# Antibody Fv designs against a bacterial PemK-like protein

Target, a bacterial PemK-like protein: MVGEIYLAQIYFTDLSEYKIRPVLIVKELGDDCMCLQLTSQLNYDGILITNNDLFDGYLKKDSMILMPKNFTLHKSILKKYLARIKLDLIERIMNQLCKALGCV

Starting Fv, numbered sequentially along each chain: VH: QVQLQESGPGLVKPSETLSLTCTVSGGSLDDHPWSWIRQPPGKGLEWIGYIHTNGAHFYNPSLKSRVTISVDTAKNQFSLNLNSVTAADTAVYYCARNGDDKDSDYYSLLTLDVWGQGTPVTVSS VL: DIVMTQSPLSLPVTPGEPASMSCRSSQSLQLIKDKNLLDWYLQKPGQSPQLLIYLASKRFSGVSDRFSGSGSGTNFTLKISRVEAEDVGVYYCMQDILLPLTFGPGTKVDIK

Co-folded model of the target and the binder:
């Protein structure tokens, strides 16, 4: 699962409303996953990802992997598989996330 | 009016490579993934994989990495290579276009909205 | 892989009468409320498959309004309100929630 991108249904503070968003799995935690959100809005801070960065799968638009914001989802919240990123990008993402969180 | 036409040899010897080409007319290869599907005689449909012009792809794991799908944008074509074929690979092979959900920024539907006519391939010595 | 099943596998029909067939998936095909990633295809004798219904219930362009799809989650139904001779063929469902894409085994519709 690490390096895979899924569509996930994410609820906001208004429990009657939700959005579907692509999320990148960065760590498995048993039945849960630590995730980073993707957005098609390229003006955010993060890592740009294009279809050239994929091992397999397909993204409709170039996307930004948002950092350092992260969150934990139960695996059942992951709905549609979209893509898997290349190994060297996974390593770059983990390094940048660590720096943003204050790891050495 | 996008149209798809499969072409390639109808007979392939066991252990050799099956090579098929799909020619797309009436539209560009851009903005859609493109799929290969096969149907063994008298049986159901098996999705083989897709390709996009930017190199994005997915191959059905059931084919044990024997599959490569490629594009030739200059010829408006995409192709299937299936290595090390056996009699079990005897089928009609279809190319098809994957559709799109125009209302979403984040994903495309992989609905198969345009199909070629199909080309029969027999694997026999 | 998501396993798709269909029933009945053979469906004899009488022209002018309604027909109904079902498709089930081993996992939920629901992406969000009211959006289920299931397609229906018809393969007429000697022809390639053609798309009838996508998103469980939406008719593809040019498809007769005699066809309707319904269902959610893991259970889906295709109905033909009045069967015509041109409806003969094999009806396949397909899921688009996970890769690889997988089809059901088909429901063969024949005139009695």

Nothing was tested at the bench, so all structures and effects on binding are model predictions.

## 1. Heavy p.Tyr50His, heavy p.Asn54Ile and light p.Ile32Tyr

In CDR-H2, heavy Tyr50 lay against target Tyr58 and hydrogen-bonded to its backbone, while heavy Asn54 touched target Asn51. Light Ile32, in CDR-L1, rested on target Tyr18 and Ile20.

Together, the edits were a large predicted loss for binding. The variant could not be placed reliably on the target, and no single edit could be blamed.

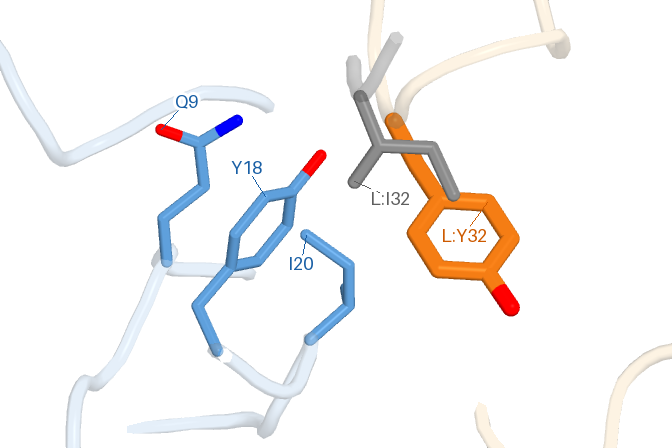
Light p.Ile32Tyr near target Gln9, Tyr18 and Ile20, with the old side chain gray, the new one orange and target residues blue. Dashes in these pictures mark polar contacts in a single prediction; a bond that most other predictions lack is treated as absent in the text.

## 2. Light p.Leu31Phe

Light Leu31, in CDR-L1, made a hydrophobic contact with target Leu7.

Predicted affinity after p.Leu31Phe was sharply reduced. No dependable binding position emerged, so the cause was uncertain, but a rigid ring may not have fitted where leucine did.

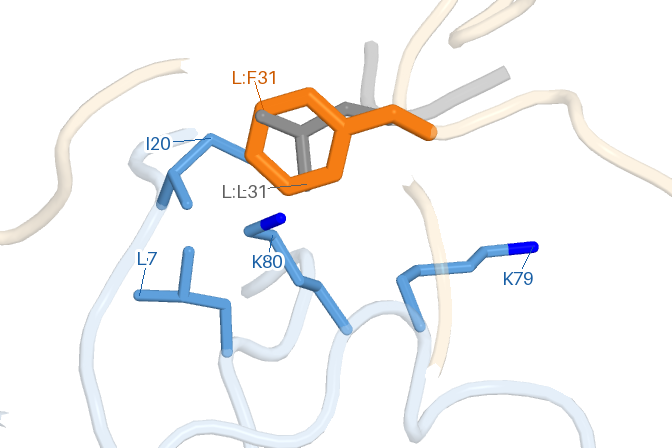
Light p.Leu31Phe with target Leu7, Ile20, Lys79 and Lys80.

## 3. Heavy p.Ala56His

Heavy Ala56, in CDR-H2, sat against target Asn51 and Tyr58.

Per the model, p.His56 in place of alanine probably lowered affinity. The histidine hydrogen-bonded to the backbone of target Asn51 and touched Asn51, Asn52 and Leu54, but no longer Tyr58. Heavy Tyr107 also left target Lys80. The larger side chain seemed to buy its new contacts at the expense of the overall fit.

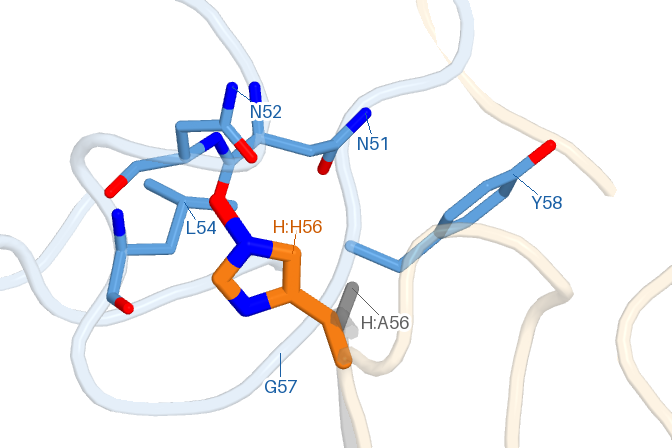
Heavy p.Ala56His with target Asn51, Asn52, Leu54, Gly57 and Tyr58.

## 4. Heavy p.Asn54Asp

Heavy Asn54 touched target Asn51, in a helix, without hydrogen-bonding to it.

The variant's predicted affinity rose above the starting design's, and the edit was kept. Asp54 preserved the contact and added a hydrogen bond to Asn51. A carboxylate probably offered the target's amide a better acceptor with almost no change in size.

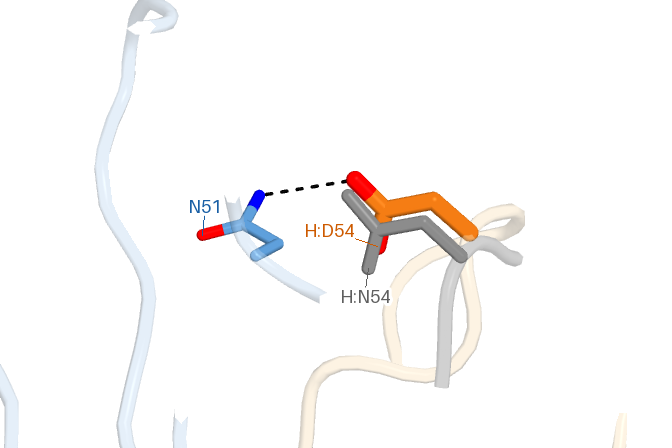
Heavy p.Asn54Asp with target Asn51.

## 5. Heavy p.Lys102Arg, heavy p.Tyr106Phe and light p.Lys33Gln

In CDR-H3, heavy Lys102 grazed target Lys60, and heavy Tyr106 lay against target Arg21, Pro22 and Thr39. Light Lys33, in CDR-L1, now only brushed target Tyr18.

The combination made little predicted difference to binding and was not kept. Phe106 held on to Arg21 and Pro22 but lost Thr39, while Arg102 and Gln33 stayed marginal. The missing hydroxyl apparently mattered little in this pose, although opposing effects could have cancelled.

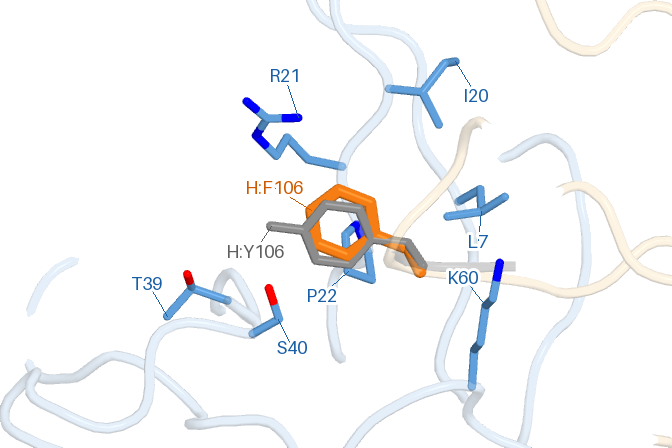
Heavy p.Tyr106Phe with target Leu7, Ile20, Arg21, Pro22, Thr39, Ser40 and Lys60.

## 6. Heavy p.Ala56Thr

The small side chain of heavy Ala56 still touched target Asn51 and Tyr58.

Computed affinity after p.Ala56Thr was reduced. Thr56 reached only Asn51. Heavy Tyr50 lost its hydrogen bond to the backbone of target Tyr58, and heavy Asp54 no longer packed against Asn51. As with histidine, extra bulk appeared to unseat CDR-H2.

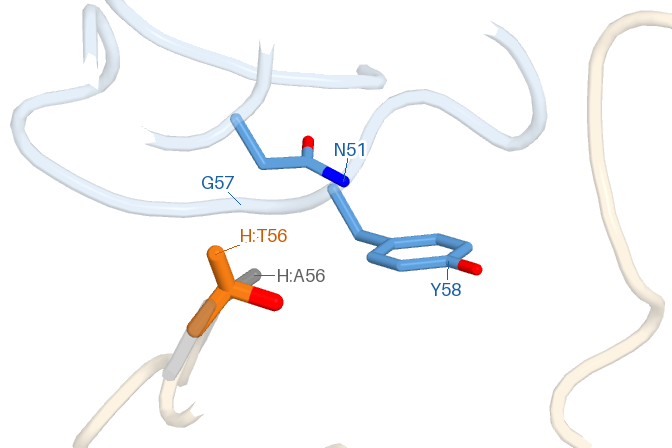
Heavy p.Ala56Thr with target Asn51, Gly57 and Tyr58.

## 7. Heavy p.Ser108Leu, light p.Leu31Lys and light p.Ile32Val

Heavy Ser108, in CDR-H3, lay at the fringe of target Tyr58, Lys60 and Lys80. Light Leu31 touched target Leu7 and Lys79, and light Ile32 touched target Gln9, Tyr18 and Ile20.

According to the model, these edits greatly lowered affinity, leaving no trustworthy pose. Lys31 would have put a positive charge beside hydrophobic Leu7 and positive Lys79, a plausible cause that could not be separated from the other edits.

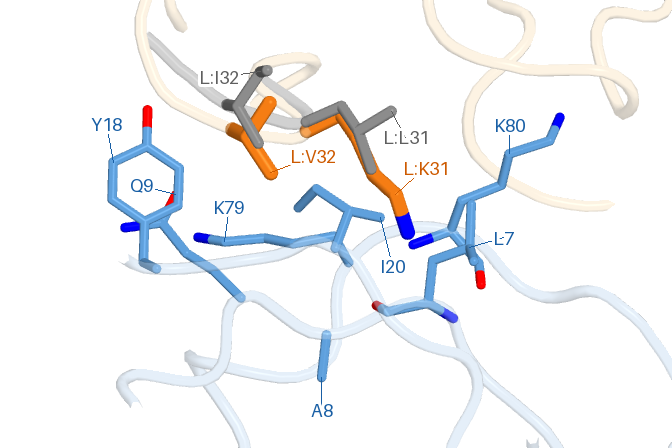
Light p.Leu31Lys and p.Ile32Val, laid onto the earlier design's pose, with target Leu7, Ala8, Gln9, Tyr18, Ile20, Lys79 and Lys80.

## 8. Heavy p.Asp54Tyr

Heavy Asp54 touched and hydrogen-bonded to target Asn51.

The variant's predicted affinity sank far below that of the best design so far. Tyr54 touched Asn51 without the hydrogen bond. Heavy Ala56, heavy Tyr107 and light Leu98 came away from target Tyr58, Lys80 and Tyr81, respectively. Losses this widespread suggested that the ring had shifted the whole Fv.

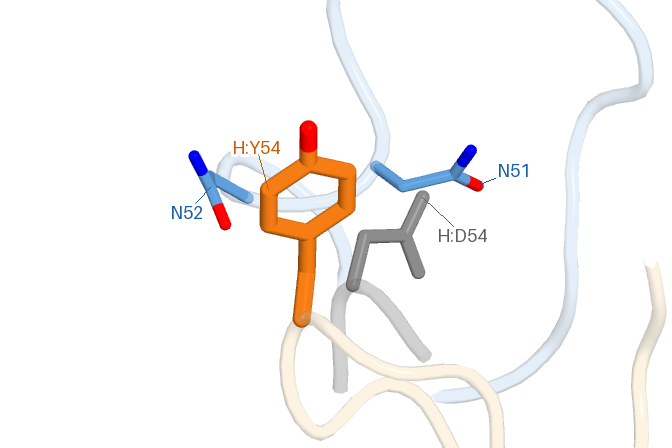
Heavy p.Asp54Tyr with target Asn51 and Asn52.

## 9. Heavy p.Asp100Thr

Heavy Asp100, in CDR-H3, formed a salt bridge with target Lys60.

The edit was roughly neutral for predicted binding and was not carried forward. Thr100 made no lasting contact with the target. The salt bridge had probably been worth little, as is common for charge pairs exposed to water.

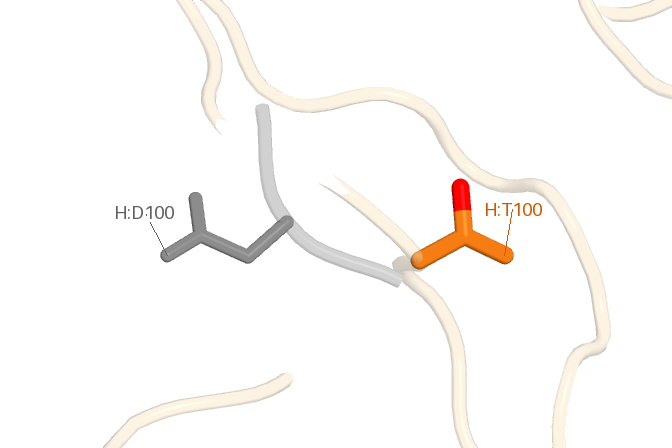
Heavy p.Asp100Thr, with the old binder laid onto the new pose and no target residue close enough to draw.

## 10. Heavy p.Phe58Leu

Heavy Phe58, in CDR-H2, spanned target Asp56 and Tyr81.

Modelled affinity after p.Phe58Leu fell steeply. Leu58 retained Asp56 but lost Tyr81. In CDR-L3, light Leu98 also left Tyr81, and light Ile97 lost its backbone hydrogen bond to that residue. The phenyl ring probably supported a cluster around Tyr81 that the smaller leucine could not hold together.

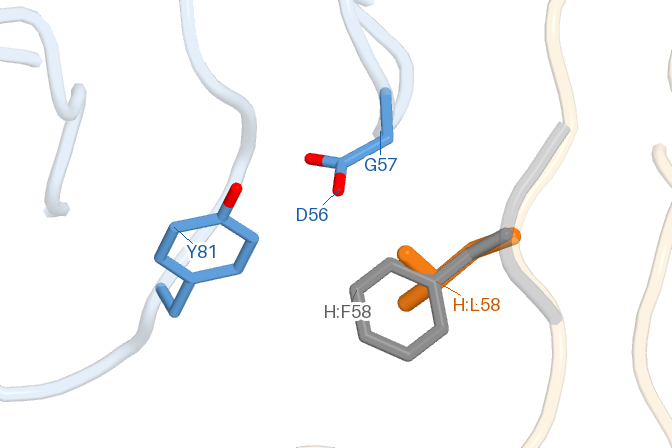
Heavy p.Phe58Leu with target Asp56, Gly57 and Tyr81.

## 11. Light p.Leu98Trp

Light Leu98, in CDR-L3, rested against target Tyr81.

Per the model, p.Leu98Trp probably weakened affinity. Trp98 touched target Tyr6 and Lys80 as well as Tyr81. However, the backbone hydrogen bond between light Ile97 and Tyr81 disappeared, as did the contact of heavy Tyr107 with Lys80. The indole may have pushed the loop off the target's strand.

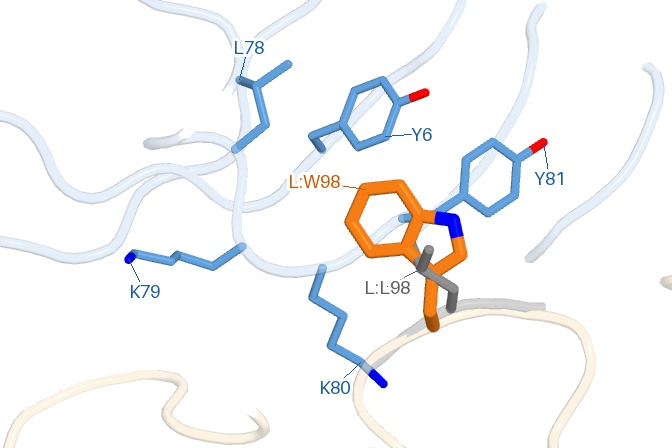
Light p.Leu98Trp with target Tyr6, Leu78, Lys79, Lys80 and Tyr81.

## 12. Light p.Ile32Glu

Light Ile32 lay across the target's strand residues Gln9, Tyr18 and Ile20.

The variant's computed affinity climbed above that of the best design so far, and the edit was kept. Glu32 still touched Tyr18 and Ile20, though not Gln9. Its neighbours, light Leu31 and Lys33, gained backbone hydrogen bonds to Gln9 and Tyr18, respectively. The flexible glutamate may have let CDR-L1 settle against the strands; no salt bridge appeared to explain the gain.

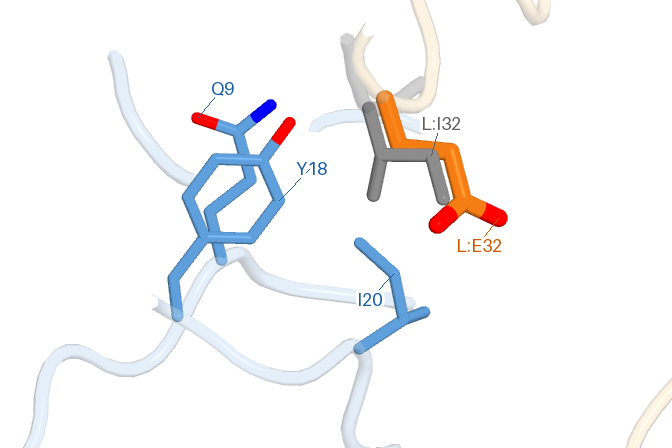
Light p.Ile32Glu with target Gln9, Tyr18 and Ile20.

## 13. Heavy p.Lys102Gly

Heavy Lys102 made only glancing contact with target Lys60.

Removing the side chain left predicted binding about the same, and the edit was not kept. Gly102 remained peripheral, while heavy Asp101 lost its backbone hydrogen bond to Lys60. With arginine also tolerated in design 5, this side chain seemed to contribute little.

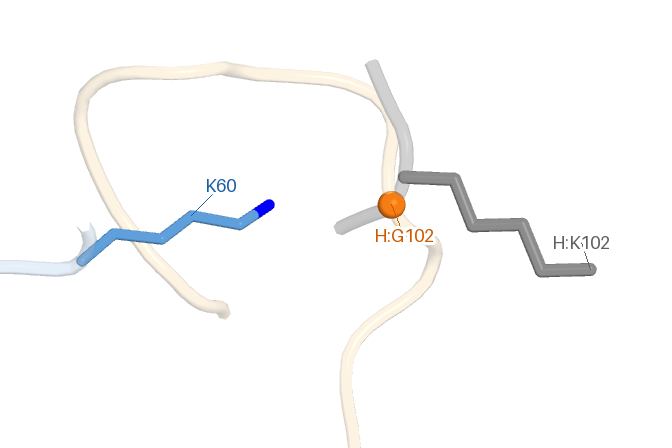
Heavy p.Lys102Gly with target Lys60.

## 14. Heavy p.Pro33Leu, light p.Lys33Glu and light p.Asp96Glu

Heavy Pro33, in CDR-H1, touched target Tyr58. Light Lys33 made a backbone hydrogen bond to target Tyr18. Light Asp96, in CDR-L3, held target Lys80 through a backbone hydrogen bond and a salt bridge.

Predicted affinity after these edits improved, and all three were kept. Leu33 stayed on Tyr58, and Glu33 and Glu96 preserved their backbone bonds, but the Lys80 salt bridge was lost. So were the salt bridges from heavy Asp100 to target Lys60 and heavy Asp105 to target Lys61, and a hydrogen bond from heavy His52 to Tyr58.

Heavy Tyr106 gained contacts with target Leu7 and Lys60, including a hydrogen bond to the Lys60 backbone. This repacking may have outweighed the losses, but no edit could be credited alone.

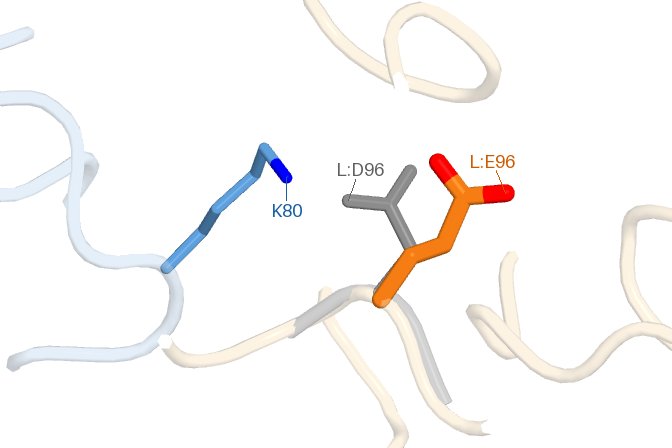
Light p.Asp96Glu with target Lys80.

## What the target wants from a binder

Design 14 was the best overall, with a confidently modelled interface and far better predicted binding than the start. It carried heavy p.Pro33Leu and p.Asn54Asp, and light p.Ile32Glu, p.Lys33Glu and p.Asp96Glu.

Final sequence: VH: QVQLQESGPGLVKPSETLSLTCTVSGGSLDDHLWSWIRQPPGKGLEWIGYIHTDGAHFYNPSLKSRVTISVDTAKNQFSLNLNSVTAADTAVYYCARNGDDKDSDYYSLLTLDVWGQGTPVTVSS VL: DIVMTQSPLSLPVTPGEPASMSCRSSQSLQLEEDKNLLDWYLQKPGQSPQLLIYLASKRFSGVSDRFSGSGSGTNFTLKISRVEAEDVGVYYCMQEILLPLTFGPGTKVDIK

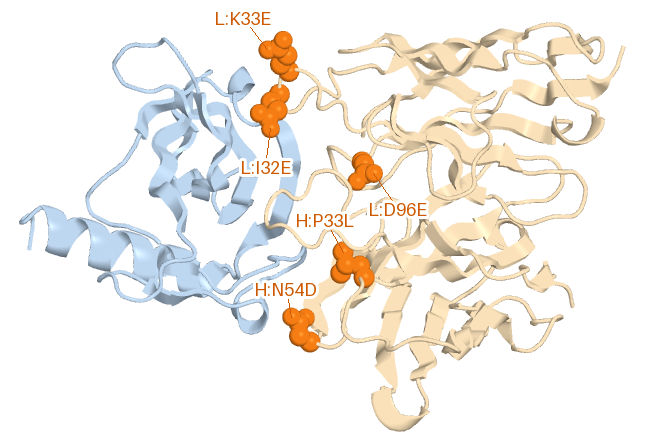
The final complex, with the target pale blue, the binder pale orange and side chains that differ from the start as orange spheres.

The predictions favored a close fit around target Tyr58 and Tyr81. Tyr58 was surrounded by heavy Leu33, Tyr50, His52, Ala56 and Leu109, with position 56 best left small. Tyr81 called for an aromatic ring at heavy 58 and moderately sized aliphatic residues at light 97 to 99, with the Ile97 backbone bond intact.

Target Asn51 was best served by a compact acceptor, aspartate, at heavy 54. Along the target's strands, the model preferred leucine at light 31 against Leu7 and glutamate at light 32 beside Tyr18 and Ile20. Salt bridges to target Lys60, Lys61 and Lys80 looked dispensable.

The edits to avoid were those adding bulk at heavy 54, heavy 56, light 31 or light 98, or removing the ring at heavy 58. Extra local contacts did not improve predicted binding when they cost the packing and backbone bonds around the target's tyrosines.